Target, terpene synthase metal-binding domain-containing protein from Lamiales: MAYDVLKEHNFNIIPNARKLWAELCRLYLIEARWYNSGYFPSLSEYLNIAVTSSTGPLLLFHAFVTTINPLTKKDLGRLEQKPGIIHWPSLILRLIDDLGTSTDELKRGDVPKSIQCYMNDTGCSEEDARDHIQNLVDVTLKKLNKDILMDCSFKDLVGPALNLAKISRCIYLYGDGFGVPHLQTKKDLTSLIVEPIPLQQFRGDV

Starting binder: MNLFVTLLSFLDVAKEFVKEAKNNPELKEALAIALEKNRKIISSLLSKLSEEERKIVLERMKEIEKLYNS

Folding the sequences together gives this model.
């Protein structure tokens, strides 16, 4: 039923999605090579890759192609270019996921993350680095809100983008400093973010 | 966002990509990394699905992992 209709639309999107998947895979390999070589990128260098490797752009691509009706080849091309409606929520997801990293995980040192990159850039404490990354989240959210207000190109897709940003923030609030989130609390947060927010109702659901 | 429909679209394309890429030497290692990271992200979203939706998503993830390993 809904899956069959979605598969018909997905048939038209496979070439575009393949490119995004290949890019995702290539960027994961770059991150792995940084770890294996002991290389610490600057924060800027890290974020140029890690926004895409957050999987946010690919996830939002699928959210958008399942929302747009009718879906056109022009729409697919525009989405592949990672416009602000894709880029900003993906950066928020990346940064918030990085903030959820415990001190022990940072010391074990898998792939360099934004906190480690910033500490290496500046020599600051972990606490100062976390404050800086939190400020970047706040700044990025303001940029997302500005693009939503100023750009009518993707009005129907504003809800999915904001929901991704909101979901990311809720995960951070319960995943860092408090251990595993309580099950009841997760259900409460899920009930708050279940459906897309219509544009006319967008006014502070950040 | 209809999260269930989004995740199914994502996983259906992932399955097609795995079919094409698992035998490509340049992509096989990267695909393993991507599938593991995608598993983590999707798992963090499962709590936002109904029990029936969650079972379907998990089954699709298992199918993709089996396909990669075949």
């Amino acid at each position: 039923m809904a899956y069959d209709v979605l598969k018909e639309h997905n048939f038209n999107i496979i070439p575009n999605a393949r490119k995004l998947w290949a890019e995702l895979c290539r960027l994961y390999l770059i991150e792995a090579r940084w770890y294996n070589s002991g290389y610490f990128p600057s924060l800027s260098e890290y974020l140029n890759i890690a926004v895409t490797s957050s999987t946010g752009p690919l996830l939002l691509f699928h959210a958008f192609v399942t929302t747009i009706n009718p879906l056109t080849k022009k729409d697919l091309g525009r989405l592949e270019q990672k416009p602000g409606i894709i880029h900003w929520p993906s950066l928020i997801l990346r940064l918030i996921d990085d903030l959820g990293t415990s001190t022990d995980e940072l010391k074990r040192g898998d792939v360099p993350k934004s906190i480690q990159c910033y500490m290496n850039d500046t020599g600051c404490s972990e606490e100062d680095a976390r404050d800086h990354i939190q400020n970047l989240v706040d700044v990025t959210l303001k940029k997302l809100n500005k693009d939503i207000l100023m750009d009518c190109s993707f009005k129907d897709l504003v809800g999915p983008a904001l929901n991704l940003a909101k979901i990311s923030r809720c995960i951070y609030l319960y995943g860092d400093g408090f251990g595993v989130p309580h099950l009841q609390t997760k259900k409460d947060l899920t009930s708050l973010i279940v459906e897309p927010i219509p544009l006319q109702q967008f006014r502070g659901d950040v | 966002m209809n999260l269930f429909v989004t995740l199914l679209s994502f996983l259906d394309v992932a399955k097609e990509f795995v079919k094409e890429a698992k035998n490509n030497p340049e992509l096989k290692e990267a695909l393993a990394i991507a599938l593991e990271k995608n598993r983590k992200i999707i798992s963090s979203l499962l709590s936002k699905l109904s029990e029936e939706e969650r079972k379907i998503v998990l089954e699709r993830m298992k199918e993709i992992e089996k396909l990669y390993n075949s």

All structures and binding effects here are predictions from computer models, not measurements.

## Trial 1: Asn2

Arginine in place of the binder's Asn2 is worth a look, because it leaves predicted binding about where it was. The longer side chain reaches target Pro196 from the opening loop, but binder Met1 loses target Pro160, perhaps cancelling the gain. The starting design remains the running best.

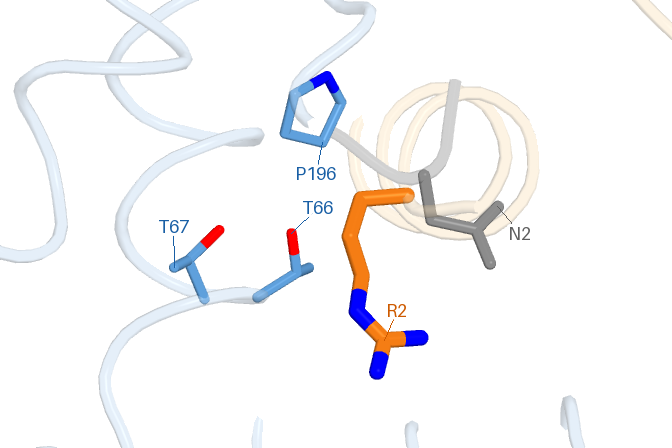
Arginine (new side chain, orange) replaces Asn2 (old, gray) near target Thr66, Thr67 and Pro196 (blue). In every panel, a dashed line is a polar contact in that particular model; the description keeps to bonds found in a majority of the models.

## Trial 2: Leu45

With aspartate in place of Leu45, in the binder's second helix, modelled recognition of the target is poorer. Leucine grazes target Leu59 and Ile167, whereas aspartate only brushes Ala165, and the binder shifts. A charge probably suits these greasy surroundings badly, and leucine stays.

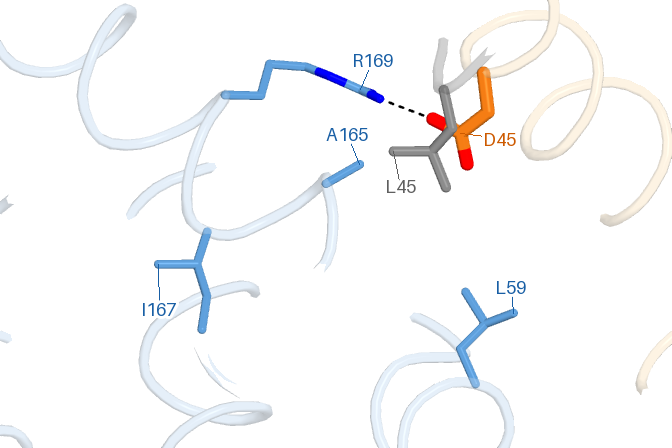
Aspartate replaces Leu45, with target Leu59, Ala165, Ile167 and Arg169.

## Trial 3: Glu29

The variant with serine in place of the binder's Glu29 probably binds about as strongly, by prediction. Both side chains merely skim target Leu29 from the second helix, so little seems at stake. The mutation is not kept.

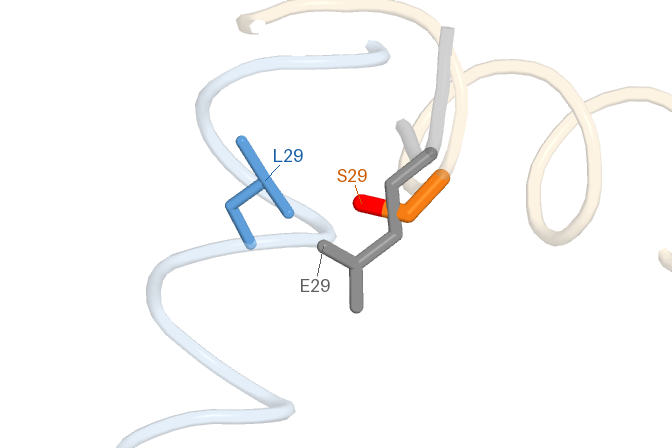
Serine replaces binder Glu29 beside target Leu29.

## Trial 4: Ala30

Owing to tryptophan in place of the binder's Ala30, the modelled complex weakens. Both residues rest on target Cys25 and Leu29, but the large ring seems to crowd the site. The binder moves, and although its Val13 gains target Trp21, its Phe17 loses Ala22 and Cys25. Alanine stays.

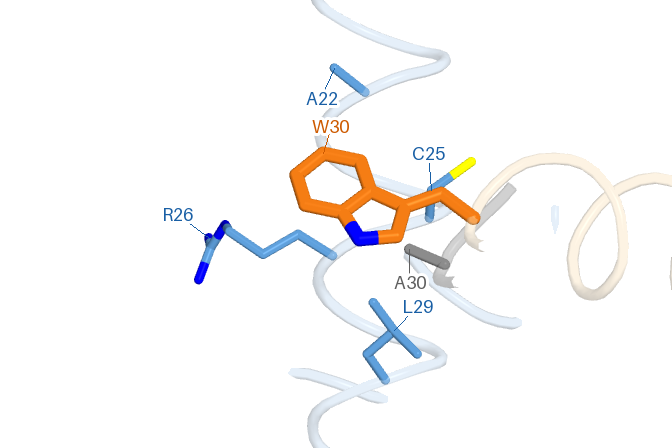
Tryptophan replaces Ala30, with target Ala22, Cys25, Arg26 and Leu29.

## Trial 5: Leu45

Scoring glutamine in place of the binder's Leu45 suggests poorer binding. Only a faint contact with target Ile167 survives. Since a neutral polar residue loses ground as aspartate did, the position likely needs hydrophobic character, possibly also for the binder's own fold. The running best is unchanged.

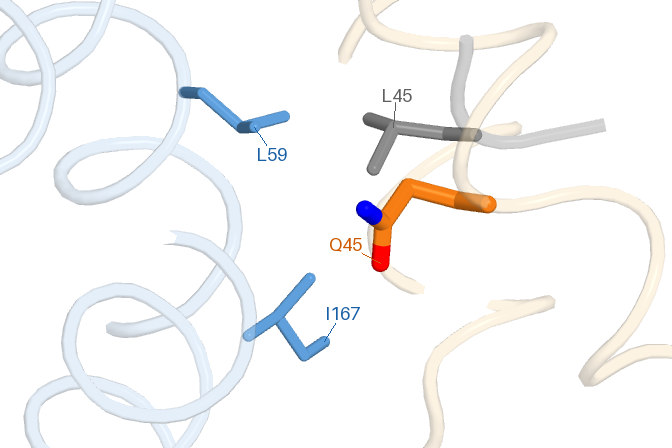
Glutamine replaces Leu45 near target Leu59 and Ile167.

## Trial 6: Phe10

Tyrosine in place of Phe10, in the binder's first helix, merits a look because it hardly moves predicted binding. The ring still lies against target Trp21, Leu58 and His62, but gives up Thr55 and Leu59. The added hydroxyl seems tolerated without helping, so phenylalanine remains.

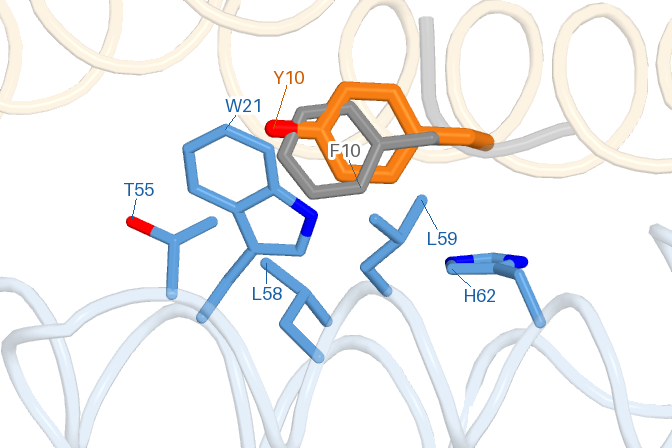
Tyrosine replaces Phe10 among target Trp21, Thr55, Leu58, Leu59 and His62.

## Trial 7: Lys48

With phenylalanine in place of the binder's Lys48, modelled recognition of the target is better. Lysine, at the end of the second helix, has no lasting partner, while the ring settles on target Leu189. Burying more hydrophobic surface is the likely benefit. This becomes the running best.

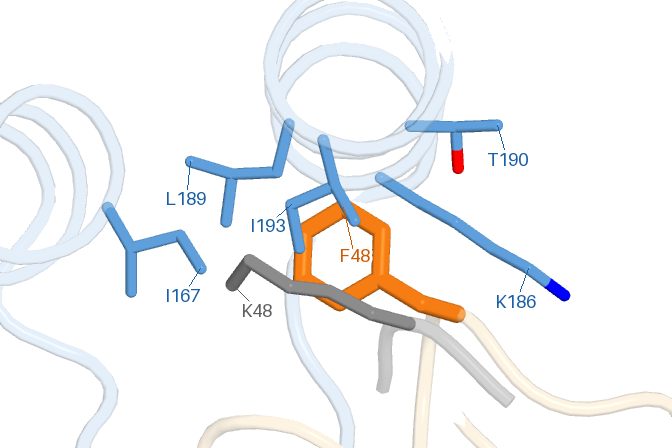
Phenylalanine replaces Lys48, with target Ile167, Lys186, Leu189, Thr190 and Ile193.

## Trial 8: Leu8 and Ser44

A binder with valine in place of Leu8 and threonine in place of Ser44 is expected to bind about as strongly. The shorter valine loses leucine's contact with target Met1, and threonine, like serine, just grazes target Ile171. Both positions look peripheral, and neither mutation is kept.

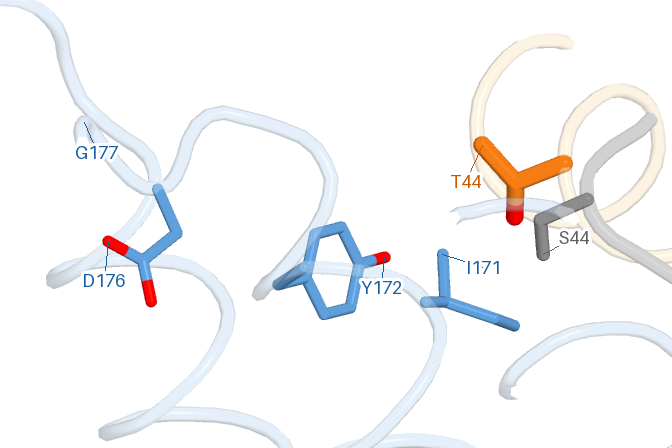
Threonine replaces Ser44 near target Ile171, Tyr172, Asp176 and Gly177.

## Trial 9: Ala14 and Ile41

Owing to glycine in place of the binder's Ala14 and phenylalanine in place of its Ile41, the modelled complex strengthens. Glycine largely lets go of target Trp21, while phenylalanine extends beyond isoleucine's partner, Thr55, to the hydrophobic Leu59 and Leu93.

The binder also shifts: its Thr6 gains target Leu59, its Leu27 gains Arg26 and its Asn38 gains Trp21, while its Val13 leaves Ala17. This trial cannot divide the credit between the mutations, and both join the running best.

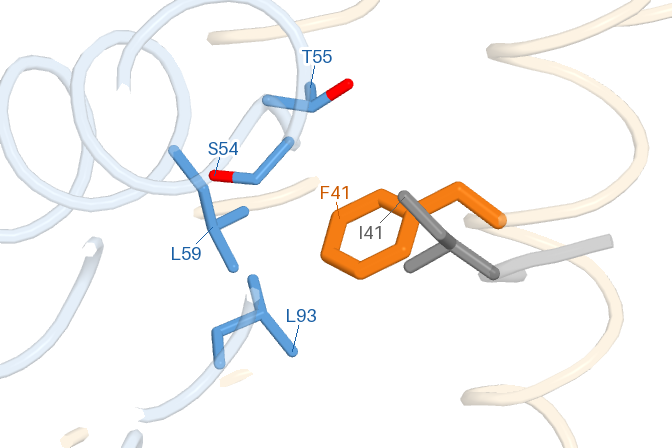
Phenylalanine replaces Ile41, with target Ser54, Thr55, Leu59 and Leu93.

## Trial 10: Phe17 and Leu49

Scoring proline in place of the binder's Phe17, together with aspartate in place of its Leu49, suggests far poorer binding. Phenylalanine spans target Arg18, Trp21, Ala22 and Cys25, whereas proline keeps only Trp21, and the binder shifts. Proline may also distort the first helix. Loop position 49 has no stable target contact either way, though aspartate could share the blame. Both are discarded.

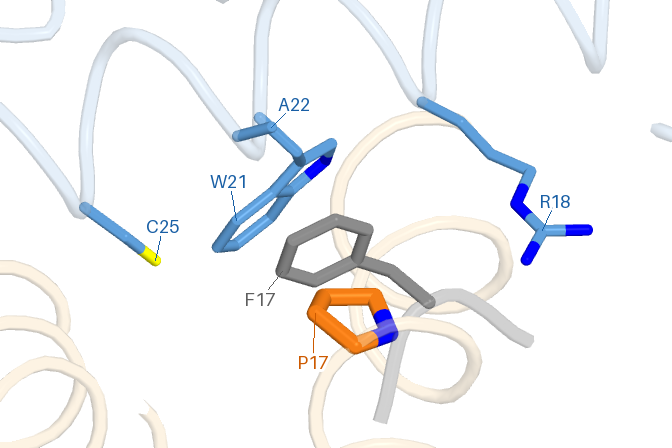
Proline replaces Phe17, with target Arg18, Trp21, Ala22 and Cys25.

## Trial 11: Asn38

Valine in place of the binder's Asn38 is worth a look, because it improves predicted binding. Both residues lean on target Trp21 from the second helix, but a nonpolar side chain plausibly suits that ring better. Elsewhere, binder Glu29 gains a salt bridge to target Arg33, and binder Met1 loses target Asn163. Valine is carried forward.

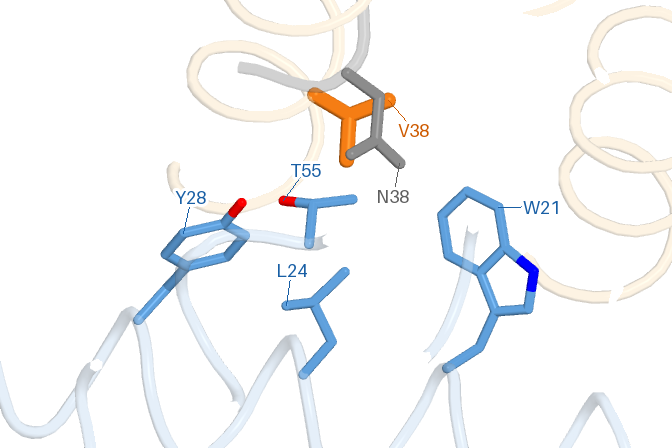
Valine replaces Asn38, with target Trp21, Leu24, Tyr28 and Thr55.

## Trial 12: Glu20 and Glu26

With aspartate in place of the binder's Glu20 and glutamine in place of its Glu26, modelled recognition is essentially intact. Aspartate packs less against target Arg18 but preserves the salt bridge, which may be what counts. Glutamine loses only a glancing contact with target Arg26. The running best keeps both glutamates.

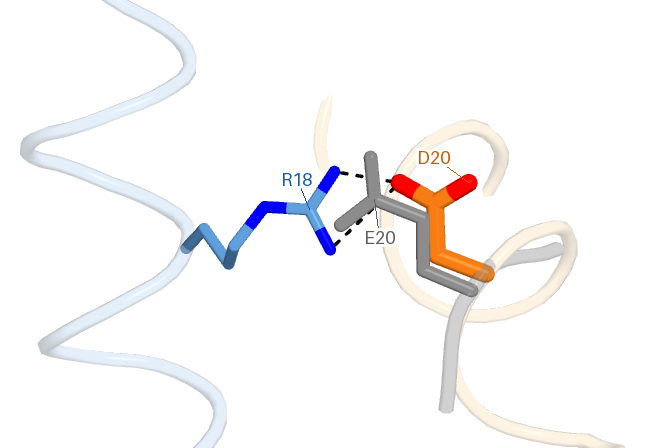
Aspartate replaces Glu20 beside target Arg18.

## Trial 13: Phe41

The variant with alanine in place of the binder's Phe41 is predicted to bind much less strongly. A methyl group cannot reach target Thr55, Leu59 or Leu93, and binder Thr6 and Leu27 lose contacts too. As a lone mutation, this points to the ring as an anchor, and it stays.

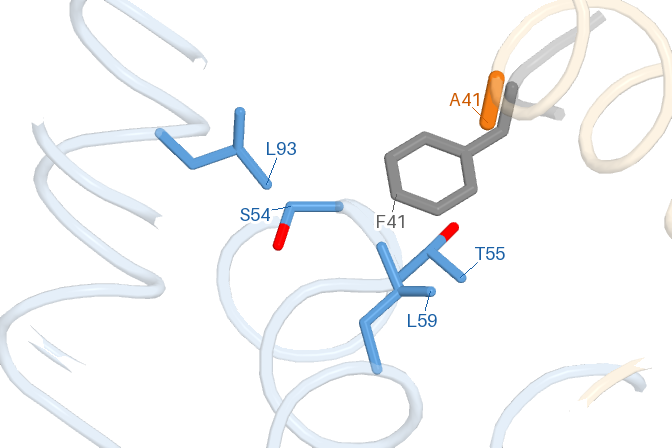
Alanine replaces Phe41, with target Ser54, Thr55, Leu59 and Leu93.

## Trial 14: Leu7 and Phe48

Owing to glutamate in place of the binder's Leu7 and alanine in place of its Phe48, the modelled complex weakens. Phe48 by now covers target Ile167, Ile171, Leu189 and Ile193, and alanine reaches none of them. That loss fits trial 7, though glutamate may also hurt by putting a charge where leucine brushes target Leu59. Neither is adopted.

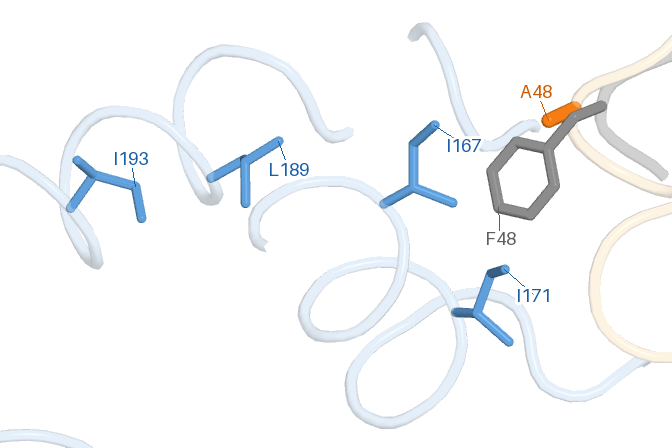
Alanine replaces Phe48, with target Ile167, Ile171, Leu189 and Ile193.

## Trial 15: Val13

Scoring threonine in place of the binder's Val13 suggests better binding. Valine touches only target His62. Threonine, similar in shape but bearing a hydroxyl, adds Ile13, Ile14 and Ala17 and forms hydrogen bonds to Trp21 and His62. Pairing with those rings' polar atoms probably explains the gain, and the mutation is kept.

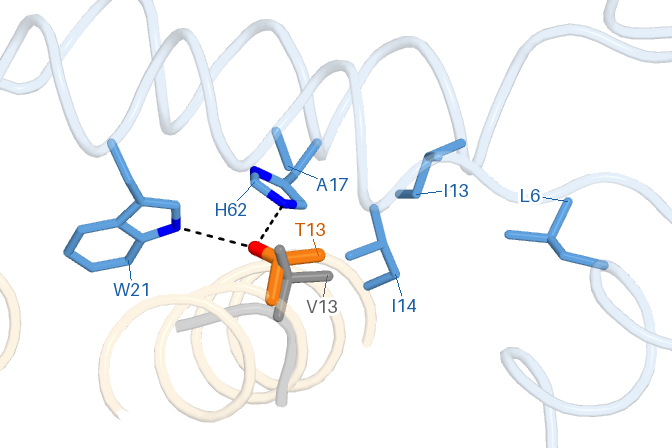
Threonine replaces Val13, with target Leu6, Ile13, Ile14, Ala17, Trp21 and His62.

## What the target wants

The best design overall carries Thr13, Gly14, Val38, Phe41 and Phe48. It is predicted to bind far better than the starting design, with a confidently modelled interface.

Final binder: MNLFVTLLSFLDTGKEFVKEAKNNPELKEALAIALEKVRKFISSLLSFLSEEERKIVLERMKEIEKLYNS

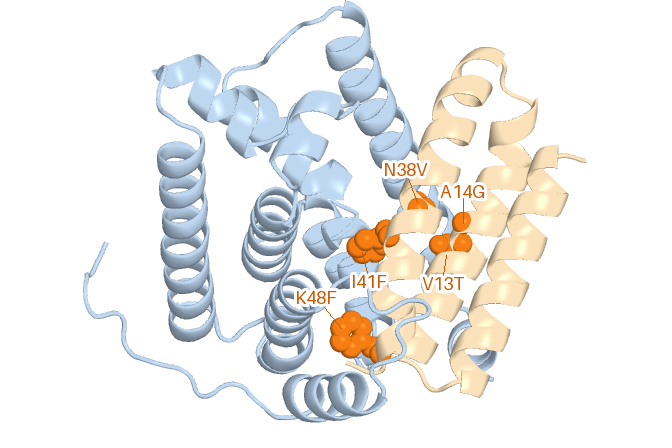
The final complex, with the target pale blue, the binder pale orange and changed side chains as orange spheres.

The predictions favor aromatic rings spread over the target's hydrophobic patches. Binder Phe41 covers target Thr55, Leu59 and Leu93, and Phe48 covers Ile167, Cys170, Ile171 and Leu189. From the first helix, Phe10 and Phe17 flank target Trp21, with tyrosine tolerated at position 10.

Around that same tryptophan, the models prefer a small nonpolar side chain at binder position 38 and threonine's hydroxyl at 13. Either acidic residue at 20 pairs with target Arg18. Gly14 is never tested alone, so its value is uncertain.

The predictions argue against great bulk at binder position 30, polar or charged residues at 45 and trimming the ring at 41. Less directly, since those mutations come in pairs, they also discourage alanine at 48 and proline at 17.